Tuning a nanobody against a bacterial membrane protein

The target is a bacterial membrane protein, or possibly one domain of it: MITAREVAEWMFSHFETSKYLYQESIVYKIKKEFGTDFVYTNENGNLAIGKDVLKEFRKLSEGKVVWERGDRAWRKLRENETYKGRQVE

The starting nanobody, numbered sequentially along its chain: ELQLVESGGGLVQAGGSLTVSCAASGFTLSDYASGWSRQAPGKERELVAYIFRNGKTVYEDTVKGRFTISRDNAKNTLYLQMNSLKPEDTAMYYCARVDGRDGPSVYWGQGTQVTVSG

Predicted complex (target, then binder):
């Protein structure tokens, strides 16, 4: 019923409400609201966002959102930043 | 040309109910996912309810069971019915369109104030 693209769009909508989208928080919400088709348990035993959902999210967020490894979160590019792939310098 | 106009806010006592509306113009509301967010003074805006193009709904945990998002396609209007209101629900309420078809963007209206006195 709900597609991976639509889950990714819902993920992206969180940037209307927050500067950051934390992976750990959103992955549990995805499982709760959309079921296990959009999450998986990775090799380390941790719940992870489904690969198709992440693929669609990256397409939607390219040039607009970056991953901050230290915070394990995505955030919007600031007006004074240049997008250089998935992370900024 | 593209507009979202919220209305229906006001003062209500705790335990009461209120419905806010969002009239959309310049586009067909049902072609997009949409939602309601709110911002209390000094706090970050938060998404409280979201409706997918197919009508599936998702709610923030703190409002689940009390708030209902709905869409009237004939009137091109989005609604949020708020029941069992609490002082913590006091906020400016905004409707939003999620524009994922041409690239992700979110459009907001001007907001409508809901004040819950307890």

All structures and binding effects described here come from computational prediction, and none has been measured.

What happens when the starting nanobody takes Y50L/A96R? The result is a large predicted loss. The binder's Y50, in CDR2, rests against the target's W10, while A96, in CDR3, has no stable contact. The candidate cannot be placed reliably on the target. Removing an aromatic ring or adding a long, charged side chain could each be disruptive, and the pair does not separate them.

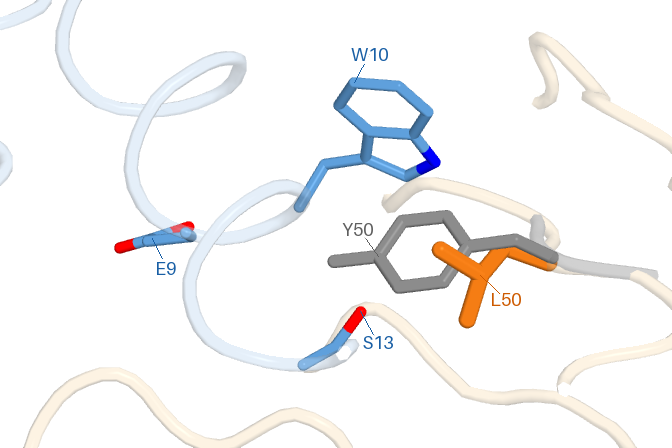
Y50L laid onto the earlier design's pose, with the old side chain in gray, the new one in orange and target residues E9, W10 and S13 in blue. Dashes in these pictures mark polar contacts in a single prediction; the text counts only contacts that most of the models share.

How does F52Y/V106E fare? It ranks far worse than the start. F52, in the binder's CDR2, sits against the target's I2, E6, W10 and F34, and V106, in CDR3, lies against target E16. No trustworthy pose emerges afterward. A hydroxyl may suit that mostly hydrophobic patch poorly, and a glutamate may repel E16, but neither idea is tested alone.

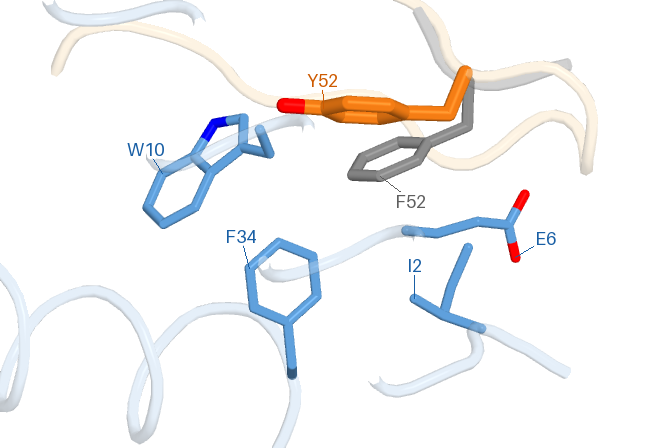
F52Y laid onto the earlier design's pose, with target residues I2, E6, W10 and F34.

What about V58L/G100D? Predicted binding is greatly reduced. The binder's V58, in CDR2, nestles against target W10, E33 and F34, while the backbone of G100, in CDR3, hydrogen bonds to target R5. Both mutations add bulk where room may be limited, though the candidate's placement is too uncertain to show which matters.

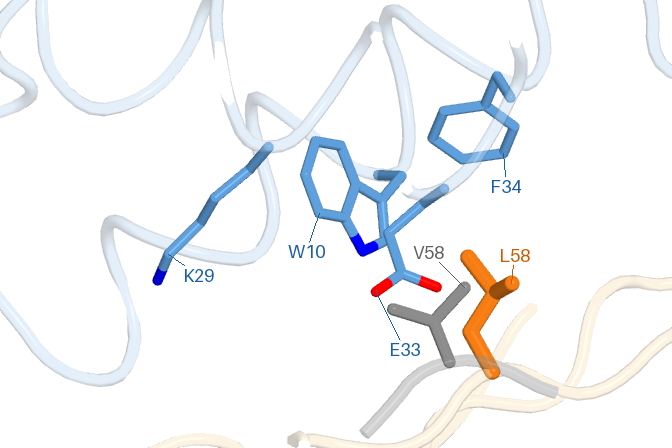
V58L with target residues W10, K29, E33 and F34.

What does Y50F do on its own? Predicted affinity decreases sharply. Phenylalanine keeps the ring that meets target W10 and drops only the hydroxyl, yet the candidate has no dependable binding pose. The starting contacts show no hydrogen bond from that hydroxyl, so they do not explain the loss in this background.

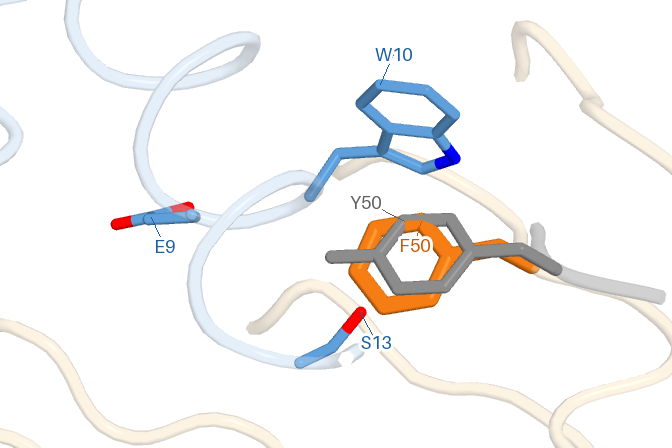
Y50F with target residues E9, W10 and S13.

And V58N? It is predicted to be very harmful, leaving the starting design as the incumbent. A polar amide replaces the compact hydrocarbon that touches target W10, E33 and F34, and no clear pose remains. Together with the leucine candidate, this suggests that valine's shape and nonpolar character suit the site.

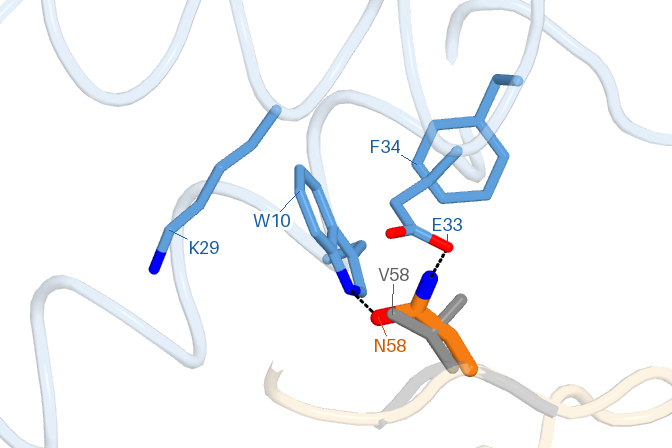
V58N with target residues W10, K29, E33 and F34.

What comes of G103R, in the binder's CDR3? It brings a large predicted gain, and this candidate becomes the incumbent. Neither the glycine nor the arginine holds a persistent contact with the target, so direct contacts offer no explanation. Arginine might alter the loop's preferred shape or its longer-range electrostatics, but that is conjecture.

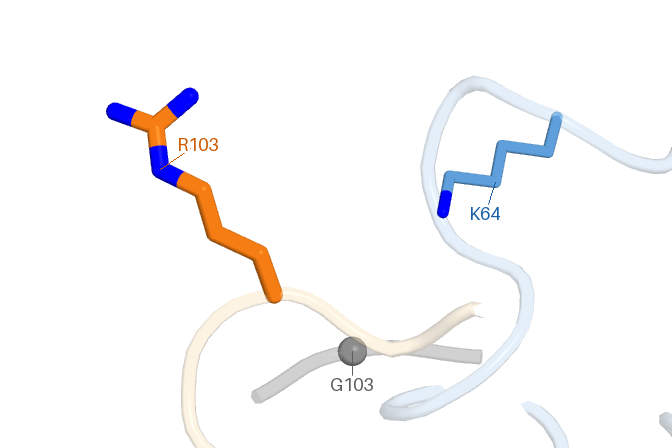
G103R with target residue K64.

With R103 in place, how does N54Y/Y59V compare? It ranks far worse and is dropped. In the binder's CDR2, N54 only grazes target M1 and I2, whereas the new tyrosine leans on target E6. The backbone of binder Y59 hydrogen bonds to target K29, a residue that the valine merely brushes. Losing that bond may contribute, although the bulky ring at position 54 could also be responsible.

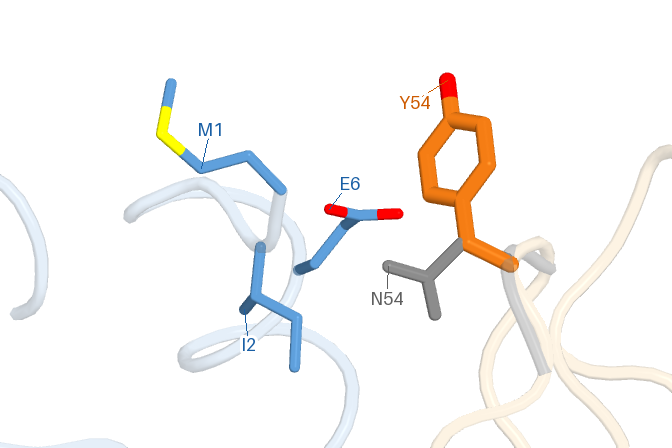
N54Y with target residues M1, I2 and E6.

What is the effect of Y50F/P104G? Predicted binding is greatly improved, and both mutations join G103R in the incumbent. The binder's F50 keeps the contact with target W10 and adds S13. In CDR3, P104 lies against target F12 and L60. Glycine gives up that packing and forms a backbone-to-backbone hydrogen bond with L60, while retaining the backbone bond to target K64.

Elsewhere, binder E60 gains a salt bridge to target K29, and binder D61 comes near the similarly charged target E33. The binder also loses R53's salt bridge to target E6, K56's hydrogen bond to the target's E33 backbone and V58's packing against target W10. Glycine plausibly frees CDR3 to meet the target backbone, but the gain belongs to the pair. Since Y50F alone is a large predicted loss in the starting design, its effect may depend on the surrounding sequence.

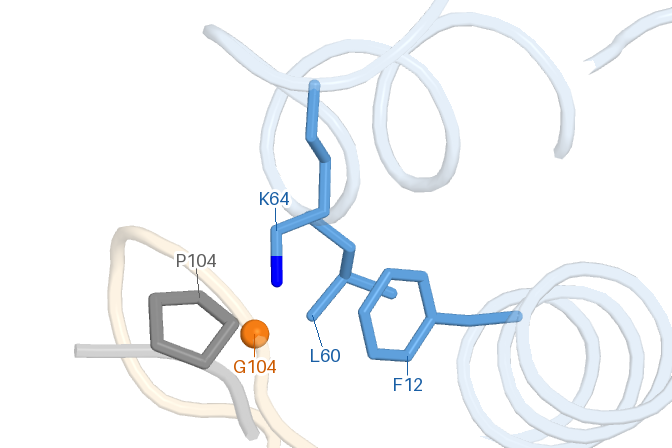
P104G with target residues F12, L60 and K64.

How does the new incumbent respond to V106A? Predicted affinity decreases steeply. The binder's V106 now touches target F12 and E16, while alanine reaches only E16. The salt bridge from binder E60 to target K29 also disappears, and contacts gained by binder R53, V58 and V98 apparently do not compensate. Valine's reach to the hydrophobic F12 probably matters, and V106 stays.

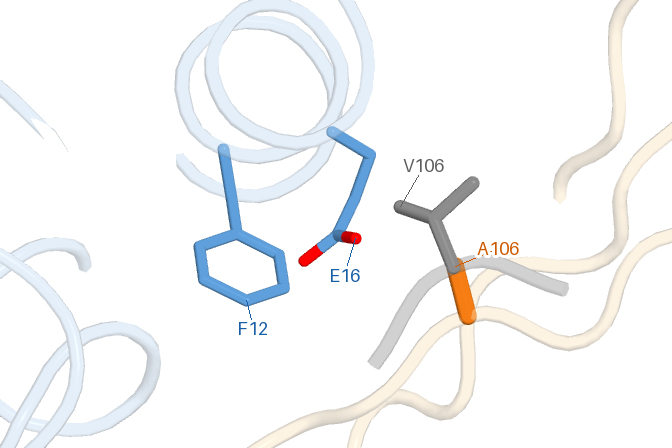
V106A with target residues F12 and E16.

Where does Y59L land? Predicted binding is essentially unchanged, so the incumbent stays. In this background the binder's Y59 only skims target E33, as does leucine, which may be why the swap is tolerated. A new hydrogen bond from the backbone of binder D102 to target R5 brings no evident benefit.

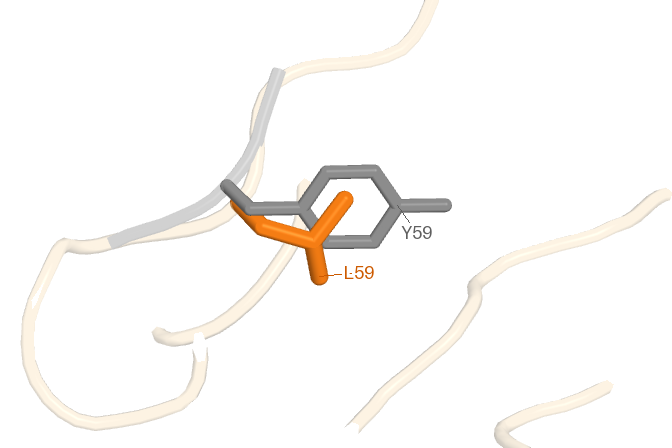
Y59L, with no target residue close enough to be drawn.

What follows from G100N/S105F, both in CDR3? The pair gives a large predicted loss. Binder position 100 keeps its backbone hydrogen bond to target R5, and F105 settles against target K64, where serine only grazes F12 and K64. Binder R53, V98 and R101 gain contacts too. These additions do not account for the outcome, and they show that a busier interface need not rank better.

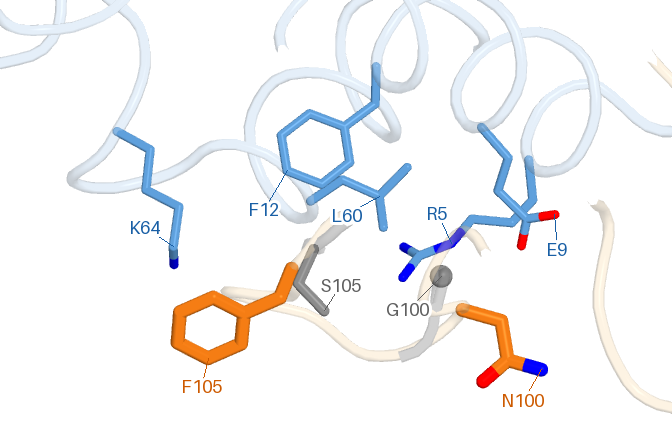
G100N/S105F with target residues R5, E9, F12, L60 and K64.

How does R53Y, in CDR2, turn out? It ranks far worse than the incumbent. The binder's R53 forms a salt bridge with target E9, and with tyrosine the complex has no convincing arrangement. A neutral ring cannot replace that charge pairing, which suggests that this acidic stretch of helix favors a positive partner.

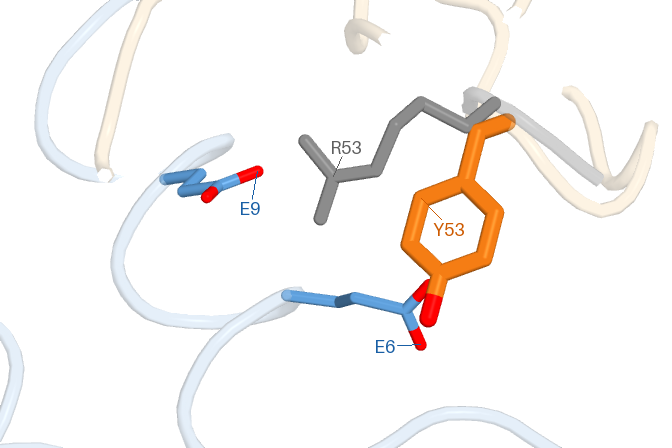
R53Y with target residues E6 and E9.

What does G100L do by itself? This mutation is predicted to be very harmful. The binder's glycine meets target R5 through its backbone, and the leucine candidate cannot be positioned with confidence. The candidates carrying aspartate or asparagine here also lose ground, so the loop may need glycine's small size or unusual backbone freedom.

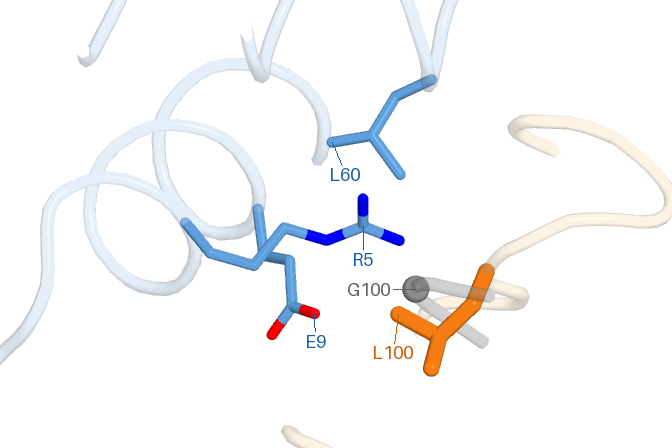
G100L with target residues R5, E9 and L60.

What about F50Y/G100N? Predicted binding is reduced, and the incumbent is kept. The restored binder Y50 touches target W10 and S13 and adds a hydrogen bond to the W10 backbone, while N100 retains its backbone bond to target R5. Binder K56, V58 and Y59 recover earlier contacts, but binder E60 loses its salt bridge to target K29. The cost could come from either mutation, although it fits the pattern of losses whenever G100 is replaced.

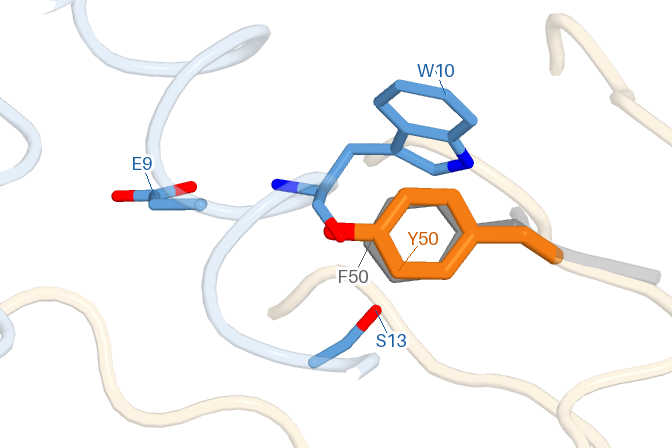
F50Y with target residues E9, W10 and S13.

How does R103L compare? Predicted affinity decreases by a wide margin. The binder's arginine makes only glancing contact with target K59, L60 and E62. Leucine brushes the same residues plus target K64, and binder V58 regains its packing on target W10. These small differences leave the loss unexplained. Arginine ranks better than both glycine and leucine, perhaps because its charge is useful near target E62, though no salt bridge appears.

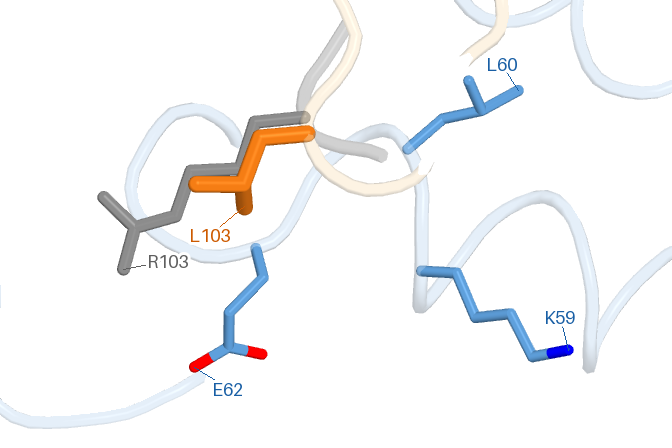
R103L with target residues K59, L60 and E62.

What happens with G104A? The candidate ranks far worse. Alanine keeps the binder's backbone hydrogen bonds to target L60 and K64 and adds packing against F12 and L60, much like the original proline. The wider interface also reverts: binder R53, K56 and V58 regain their earlier contacts, binder D61 is no longer close to target E33, and binder E60 loses its salt bridge to target K29. Even a methyl group here may be enough to change how the nanobody sits.

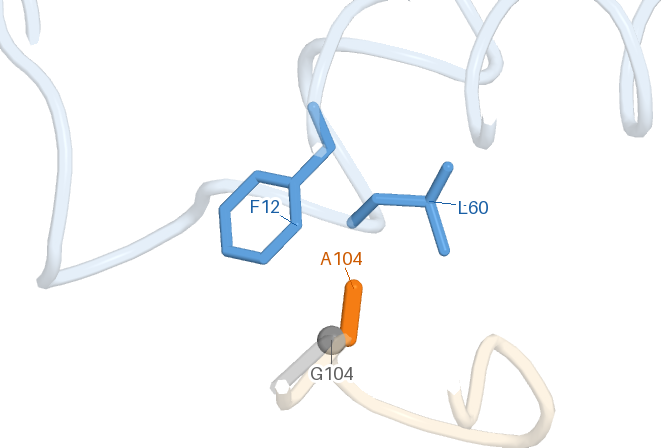
G104A with target residues F12 and L60.

The best design overall carries Y50F/G103R/P104G, ranks far better than the start and has a confidently predicted interface. Its sequence is: ELQLVESGGGLVQAGGSLTVSCAASGFTLSDYASGWSRQAPGKERELVAFIFRNGKTVYEDTVKGRFTISRDNAKNTLYLQMNSLKPEDTAMYYCARVDGRDRGSVYWGQGTQVTVSG

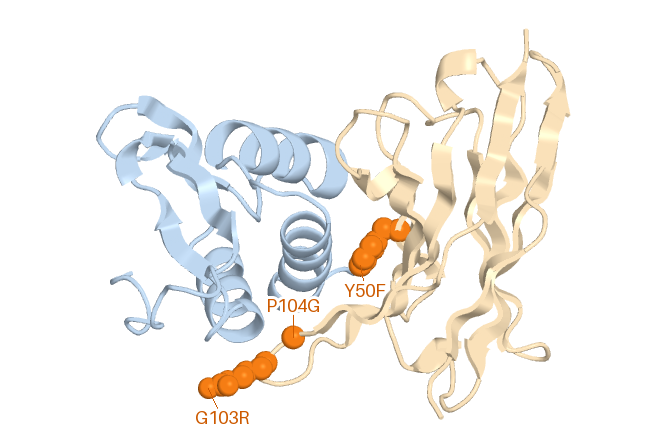
The whole final complex, with the target in pale blue, the binder in pale orange and the side chains that differ from the start as orange spheres.

So what does this target want from a binder? In CDR2, the predictions favor a hydrophobic face, with aromatic F50 against target W10 and S13, F52 against I2, E6, W10 and F34, and compact V58 against E33 and F34. Binder K56 adds packing on target I2 and F34. Around that face they favor complementary charges, especially binder R53 opposite target E9. The framework's E60, D61 and K64 pair with target K29, K32 and E33 respectively, though no mutation tests them directly.

In CDR3, the predictions favor glycine at 100 and 104, where the binder's backbone meets target R5, L60 and K64. They also favor arginine at 103, despite its faint contacts, and a hydrophobic side chain at 106 large enough to reach target F12. Binder position 59 tolerates leucine. The changes they argue against are adding side chains to those glycines, removing the positive charge at 53 or 103, making position 58 polar and shrinking V106, even when the modelled complex gains contacts along the way.